# Tuning a nanobody against a glyoxalase-family protein

The target is a glyoxalase/fosfomycin resistance/dioxygenase domain-containing protein from Bacillaceae. The site spans a helix, a neighbouring strand and the adjoining loops.

Target sequence: MKQSLLRIGSTYLPVMDVKRATEWYVSNLNAELSYLDQDKAILNMAHQSIFLVKAQEKECANFYDREGKEHFSLTFEVDGLRELEMLREEFLSKNMKVGELENRGHTGRNFVFYDLDGNMFDVWSEISPEFKERYLVPDPISEESTE

Starting nanobody: QVQLVESGGGLVQPGGSLRLSCVASGFTDDDDQIIIMGWFRQAPGKEREGLSRILLFESGVTSYSDSVKGRFTISRDNAKNTVYLQMNSLKPEDTAVYYCARKVFDLDEGTTSVYWGQGTQVTVSS

Here is the predicted structure of the unmutated complex.
């Protein structure tokens, strides 16, 4: 096989205050903190290494589409509509900035949420087949046990 | 010197309750640190399992593993430098050595330190 890119290994997000942003991700997204200094934090969450990098005010990972609308750069996945709805309610209960549940004209449903620095993230109710095969081994169906 | 000391373990019947304590001493608090305290357990022949964690200070947000969610509650008393694990509805499969851990991330030095207590035995048996 020829040499090729294997996967996205890390994602980088600009934040104004590394410590405060780190505490937010650990608290609200159950991220695992693996490294911290004045300039960056390294988190593990959603099967990815995520770097929070100290940046100037107003920097964020969002881009603007050709109509000038703010757009997310990343989509997180959850396994199904029920899980998506439960997660959205959890985020709302934590007073996070969360968008409406959306139908975007394709399979599944979506909503967006924002971190403290305005980084915008998409969440989708569907899981790619490759990830499901590779990382989500179905729980062996145990015989239902009734105590 | 720094140390973590667990207490509150023992023998209890199924359905019973125990409250574990973890007292931290010798640690210097610093605004340029993120400190995470957690409870872990290890049963004979099994790998150490994370049960719950809490951010010390600031938000104090907690999380739980699926195996203990709804039955165990982590809490803190910062004035006493103590973190607790309230364990309710105990089952024989909860039998293990329970460990307290403290993970300290220092922004100024860019260092990470992990401290473990020596553990306290919990036995759930008829």

Numbering is sequential along each chain, with no antibody scheme. On the target, the site's helical part runs from Val18 to Ser27 and its strand from Leu33 to Asp37. The binder's CDR2 faces the helix, CDR3 lies against the strand, and Ile34 of CDR1 touches both.

Every structure and outcome here is a computed prediction rather than a laboratory measurement. Each trial makes one mutation in the reference, the best binder so far, and is judged against it.

## Trial 1: Position 107

Problem: Would you expect mutating CDR3 leucine 107 to asparagine to destabilise the complex?

Solution: Yes, the complex is predicted to be destabilised. Leu107 rests against the target's Lys19, Leu36 and Asp37. Asparagine adds a hydrogen bond to the backbone of target Gln38 but packs only against Leu36, and the lost packing probably outweighs that gain.

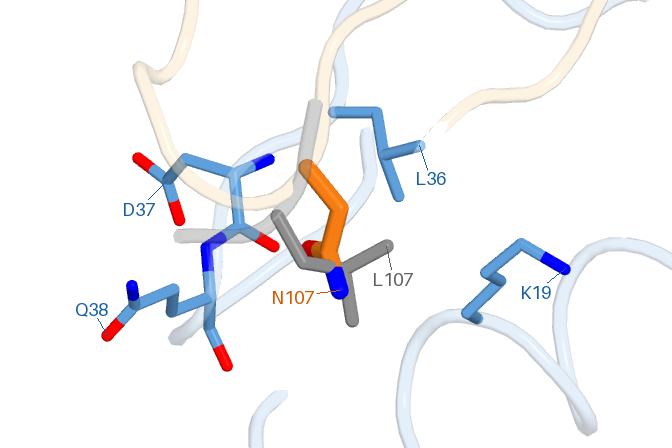
Leucine 107 (old side chain, gray) to asparagine (new, orange), with target Lys19, Leu36, Asp37 and Gln38 in blue. These views use one predicted model apiece and draw its polar contacts as dashes; only those that persist from model to model count as bonds in the text.

## Trial 2: Position 105

Problem: Would changing CDR3 phenylalanine 105 to asparagine compromise the binder's hold?

Solution: Yes, the predicted hold is severely compromised. The ring covers the target strand from Leu33 through Leu36, whereas the asparagine variant cannot be placed reliably. A small polar amide is presumably a poor substitute for that broad hydrophobic surface.

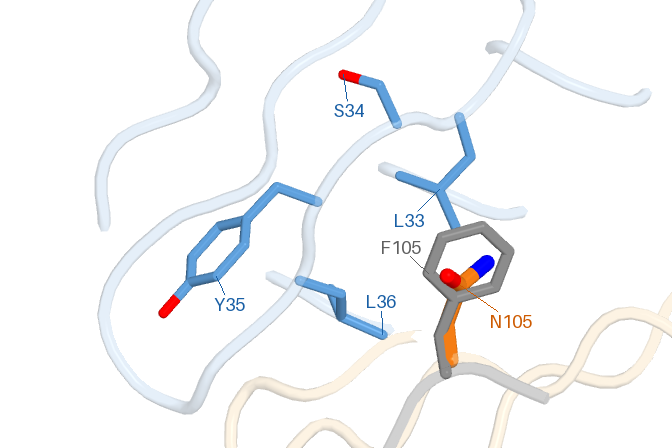
Phenylalanine 105 to asparagine, overlaid on the reference pose beside target Leu33 through Leu36.

## Trial 3: Position 107

Problem: Tighter or looser binding after mutating leucine 107 to glutamine?

Solution: Tighter, as modelled. On the target, glutamine trades packing against Lys19 for Gln38, keeps Leu36 and Asp37, and adds a hydrogen bond to the Asp37 backbone. One carbon longer than asparagine, it seems to have the reach to pack and bond at once. The backbone of binder Asp31 also gains a hydrogen bond to target Lys19. This variant becomes the reference.

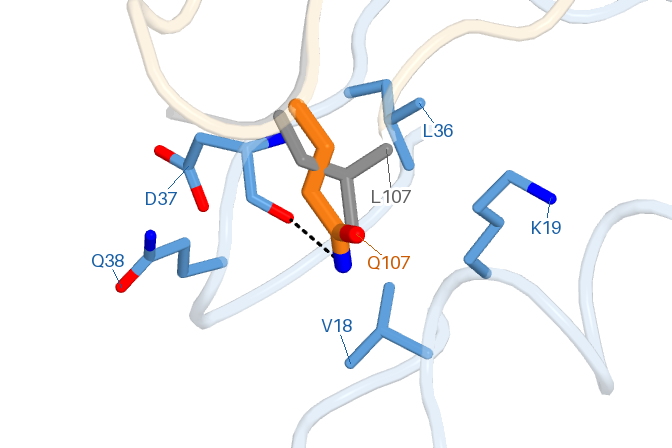
Leucine 107 to glutamine, near target Lys19, Leu36, Asp37 and Gln38.

## Trial 4: Position 105

Problem: Evaluate phenylalanine 105 to isoleucine: better binder, worse binder, or equivalent?

Solution: A far worse binder is predicted. With the ring gone from target Leu33 through Leu36, no dependable binding arrangement emerges. Isoleucine is also hydrophobic, so that property alone appears insufficient here.

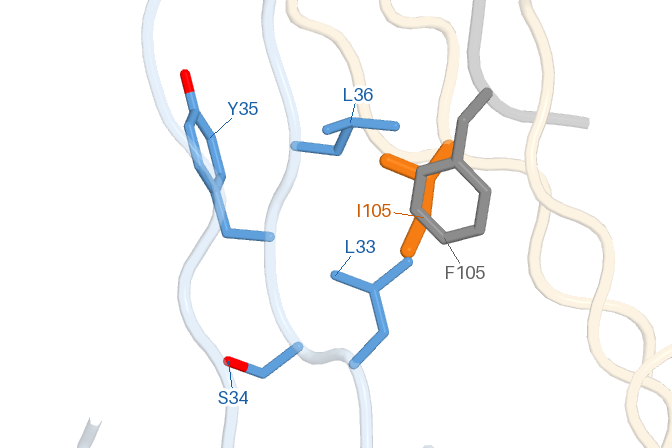
Phenylalanine 105 to isoleucine, with target Leu33 through Leu36.

## Trial 5: Position 30

Problem: Does changing CDR1 aspartate 30 to serine impair binding?

Solution: No, predicted binding is about the same. Neither side chain touches the target consistently, which may explain the indifference. Binder Leu55 and Phe57 lose their packing against target Val26 and Glu23, respectively, at no evident cost. The reference keeps Asp30.

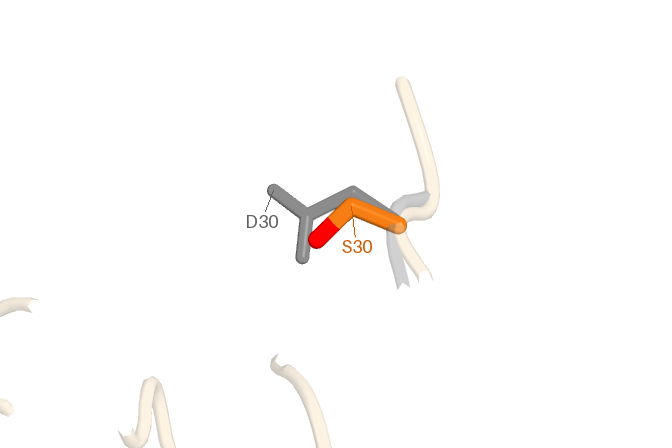
Aspartate 30 to serine, with no target residue close enough to draw.

## Trial 6: Position 105

Problem: Does the phenylalanine 105 to valine variant represent an improvement in binding?

Solution: No, a predicted regression. Valine retains target Leu33 and Leu36 but loses Ser34 and Tyr35, probably because it is too small to span them. The binder shifts, and its Gln107 loses a backbone hydrogen bond with target Gln38. Binder Leu55 replaces Phe57 against target Glu23, while binder Glu58 approaches that like charge. A new hydrogen bond from binder Ser63 to target Asn30 apparently cannot compensate.

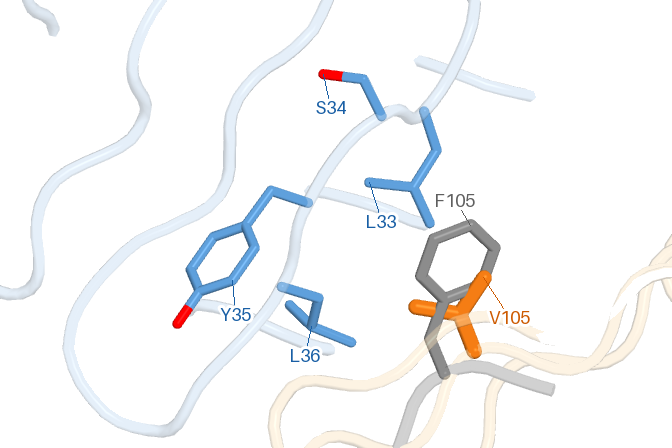
Phenylalanine 105 to valine, beside target Leu33 through Leu36.

## Trial 7: Position 105

Problem: Would you expect mutating phenylalanine 105 to glutamine to destabilise the complex?

Solution: Yes, the computed loss of stability is large. As with asparagine, the binder has no trustworthy placement. A longer amide seems no more able to replace the ring's packing along the target strand.

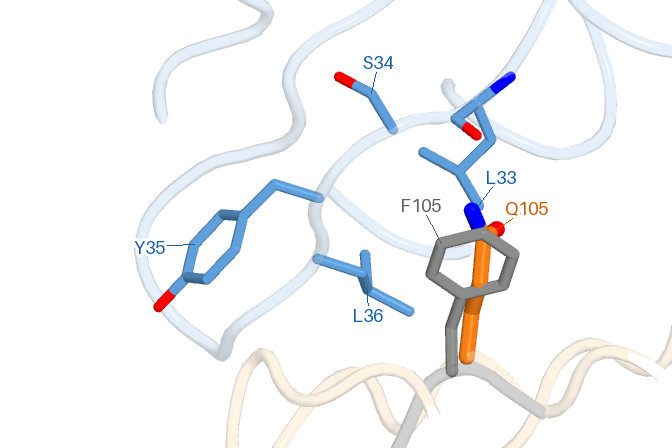
Phenylalanine 105 to glutamine, overlaid on the reference pose with target Leu33 through Leu36.

## Trial 8: Position 57

Problem: Would changing CDR2 phenylalanine 57 to alanine compromise the binder's hold?

Solution: Unlikely; the hold is expected to tighten. Phe57 leans on Glu23 of the target helix. Alanine only grazes it, and binder Ser59 gains a hydrogen bond to target Ser27. Removing a bulky ring from beside a charged residue may let the loop settle more comfortably. Ala57 joins Gln107 in the reference.

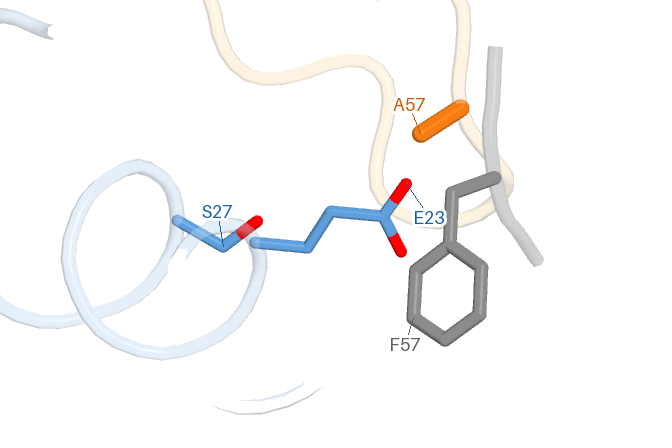
Phenylalanine 57 to alanine, near target Glu23 and Ser27.

## Trial 9: Position 110

Problem: Tighter or looser binding after mutating CDR3 glycine 110 to phenylalanine?

Solution: Much looser, by prediction. Gly110 just brushes the target's Tyr35, Leu36 and Asp37. Phenylalanine presses against Asp37 and the binder shifts, suggesting that there is little room for a ring.

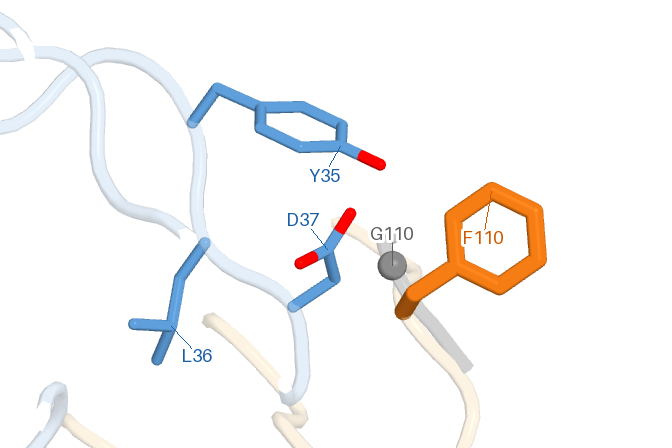
Glycine 110 to phenylalanine, with target Tyr35, Leu36 and Asp37.

## Trial 10: Position 61

Problem: Evaluate CDR2 valine 61 to asparagine: better binder, worse binder, or equivalent?

Solution: Roughly equivalent, as computed. Valine sits against target Val26 and Ser27, while asparagine keeps only Ser27 and hydrogen bonds to its backbone. Binder Phe105 also loses its packing with target Tyr35. Gains and losses may cancel, and the reference is unchanged.

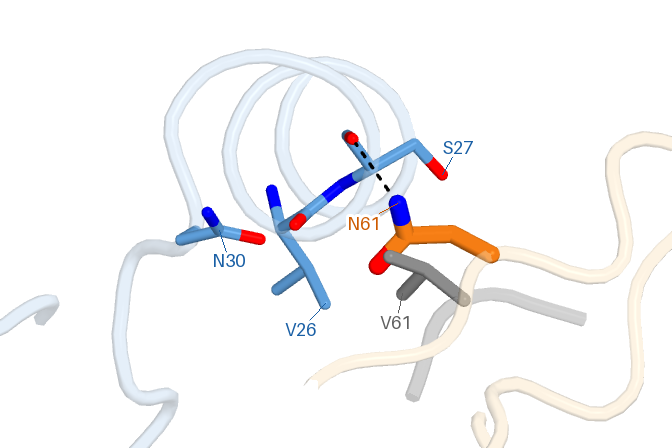
Valine 61 to asparagine, beside target Val26, Ser27 and Asn30.

## Trial 11: Position 107

Problem: Does changing glutamine 107 to glutamate impair binding?

Solution: Yes, modelled binding is impaired. Packing against target Leu36, Asp37 and Gln38 survives, but the hydrogen bond to the Asp37 backbone disappears. Glutamate has nearly glutamine's shape but lacks its hydrogen bond donor, which is the likely cause. Its negative charge may also repel Asp37.

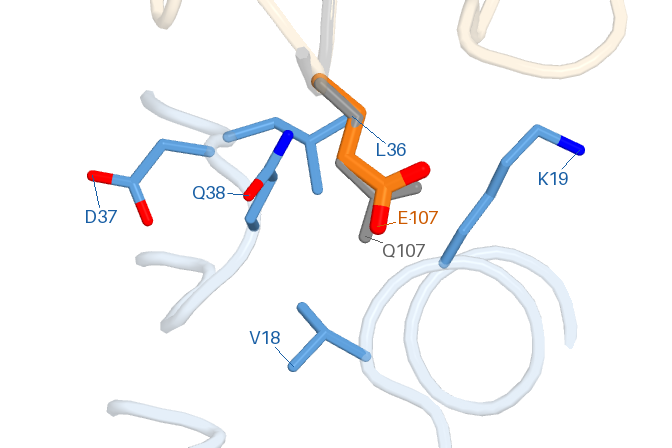
Glutamine 107 to glutamate, near target Leu36, Asp37 and Gln38.

## Trial 12: Position 107

Problem: Does the glutamine 107 to arginine variant represent an improvement in binding?

Solution: No, a large predicted regression. Arginine forms a salt bridge with target Asp17, and binder Arg53 gains hydrogen bonds to target Asn30 and the Ala31 backbone. However, the bond to the target's Asp37 backbone is lost, and packing moves from Gln38 to the positively charged Lys19. Both changes may hurt, though the contacts do not fully explain so large a drop.

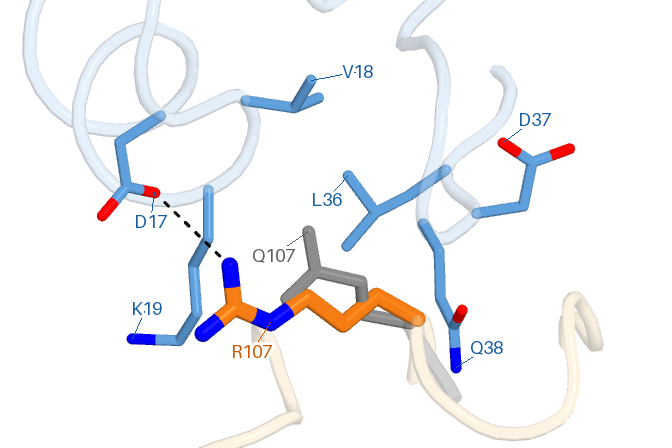
Glutamine 107 to arginine, with target Asp17, Lys19 and Leu36 through Gln38.

## Trial 13: Position 110

Problem: Would you expect mutating glycine 110 to methionine to destabilise the complex?

Solution: Yes, strong destabilisation is predicted. Where glycine skims the strand, methionine lies against target Asp37, and binder Gln107 loses its backbone hydrogen bond with target Gln38. Even flexible bulk seems to disturb how CDR3 sits.

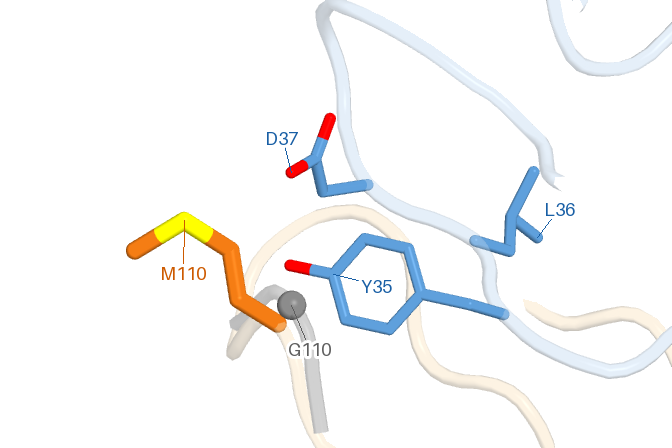
Glycine 110 to methionine, beside target Tyr35, Leu36 and Asp37.

## Trial 14: Position 61

Problem: Would changing valine 61 to alanine compromise the binder's hold?

Solution: Unlikely; the modelled hold tightens. Alanine gives up target Val26 but stays against Ser27, and binder Arg53 picks up a hydrogen bond to target Asn30. A side chain smaller than valine or asparagine may let CDR2 fit the end of the helix better. Ala61 is carried into the reference.

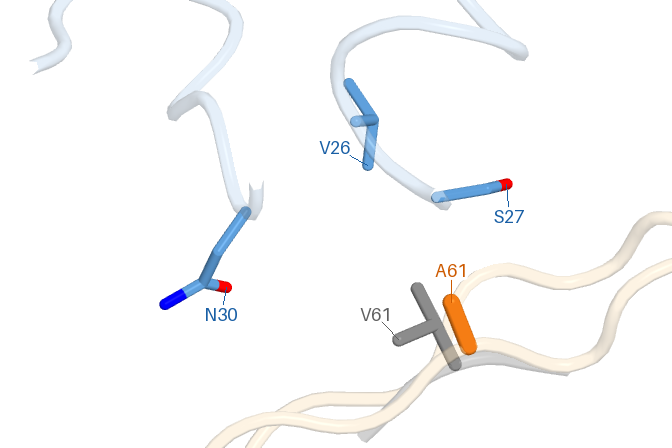
Valine 61 to alanine, near target Val26, Ser27 and Asn30.

## Trial 15: Position 105

Problem: Tighter or looser binding after mutating phenylalanine 105 to leucine?

Solution: Looser, according to the prediction. Leucine reaches target Leu33, Tyr35 and Leu36 but misses Ser34. New hydrogen bonds link binder Ser63 to target Asn30 and binder Lys103 to the target's Leu33 backbone, yet the flat ring's fuller coverage appears to matter more.

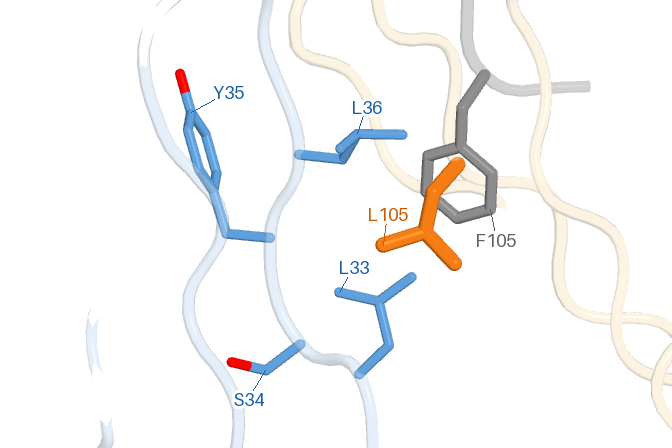
Phenylalanine 105 to leucine, with target Leu33 through Leu36.

## Trial 16: Position 55

Problem: Evaluate CDR2 leucine 55 to valine: better binder, worse binder, or equivalent?

Solution: A worse binder is expected. Leucine makes hydrophobic contact with Val26 on the target helix. The shorter valine hardly reaches it, which plausibly accounts for the loss.

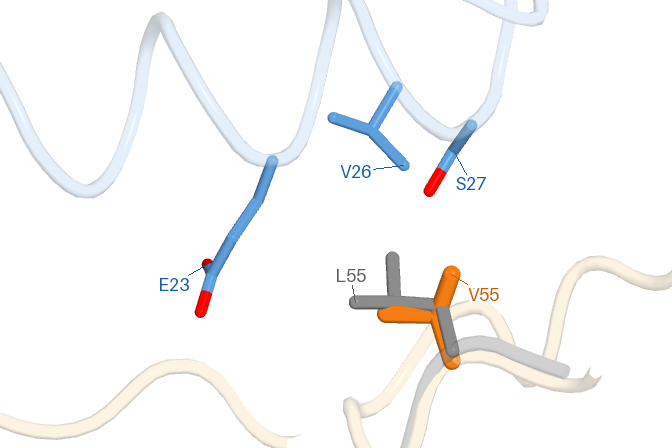
Leucine 55 to valine, beside target Glu23, Val26 and Ser27.

## Trial 17: Position 113

Problem: Does changing CDR3 serine 113 to proline impair binding?

Solution: Yes, predicted binding is impaired. Neither residue has a lasting contact with the target, so direct contacts offer no explanation. The binder does shift, perhaps because proline restricts the backbone and reshapes the loop.

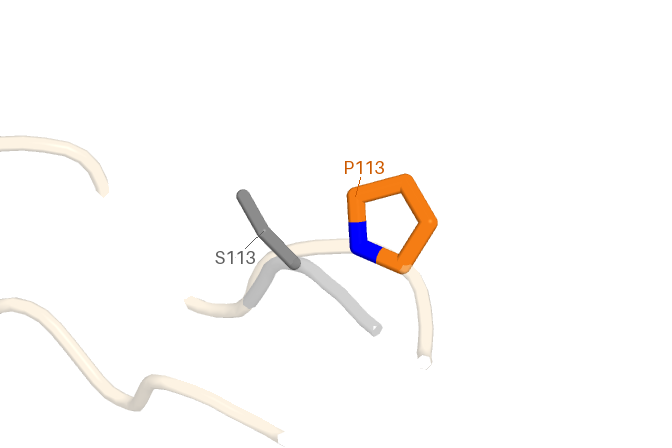
Serine 113 to proline, with no target residue near enough to show.

## Trial 18: Position 107

Problem: Does the glutamine 107 to histidine variant represent an improvement in binding?

Solution: No, a computed regression. Histidine keeps target Leu36, Asp37 and Gln38 and adds Lys19, but lacks the hydrogen bond to the Asp37 backbone. Binder Asp108 now bonds to target Gln38 through its backbone instead of its side chain. Extra packing seems not to replace glutamine's well-placed amide.

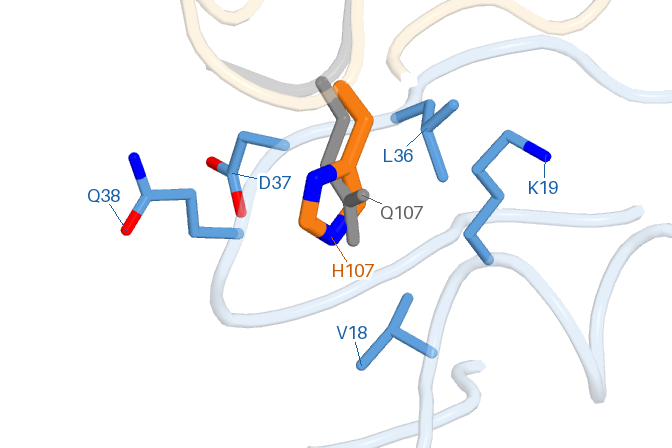
Glutamine 107 to histidine, near target Lys19, Leu36, Asp37 and Gln38.

## What this target wants

The best design carries phenylalanine 57 to alanine, valine 61 to alanine and leucine 107 to glutamine. It is predicted to bind far better than the start, with a confidently modelled interface.

Final nanobody: QVQLVESGGGLVQPGGSLRLSCVASGFTDDDDQIIIMGWFRQAPGKEREGLSRILLAESGATSYSDSVKGRFTISRDNAKNTVYLQMNSLKPEDTAVYYCARKVFDQDEGTTSVYWGQGTQVTVSS

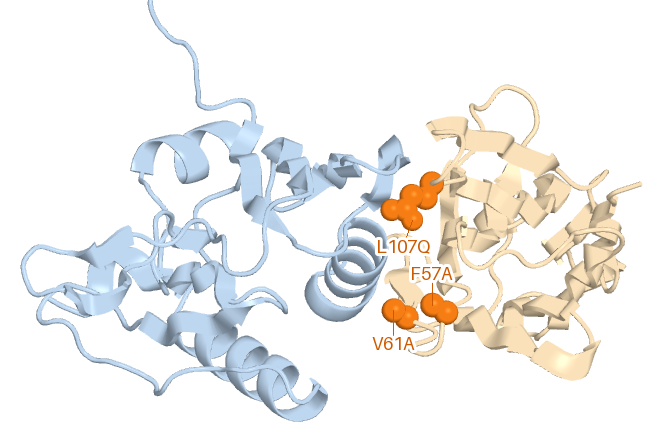
The final complex, with the target pale blue, the binder pale orange and the side chains that differ from the start as orange spheres.

Along the target strand, the predictions favor phenylalanine at binder position 105, covering target Leu33 through Leu36. At 107 they favor glutamine, the only residue tried there that hydrogen bonds to the target's Asp37 backbone. Glycine at 110 fares far better than either bulky replacement.

Along the helix, they favor leucine at binder position 55, long enough to reach target Val26, and small alanines at 57 and 61. Binder Ile34 supplies further packing, and Asp31, Arg53, Ser59 and Asp108 add hydrogen bonds, although no trial tests these residues.

The predictions disfavor aliphatic or amide side chains at 105, bulk at 110, proline at 113 and either charge at 107, even when that charge brings a new salt bridge.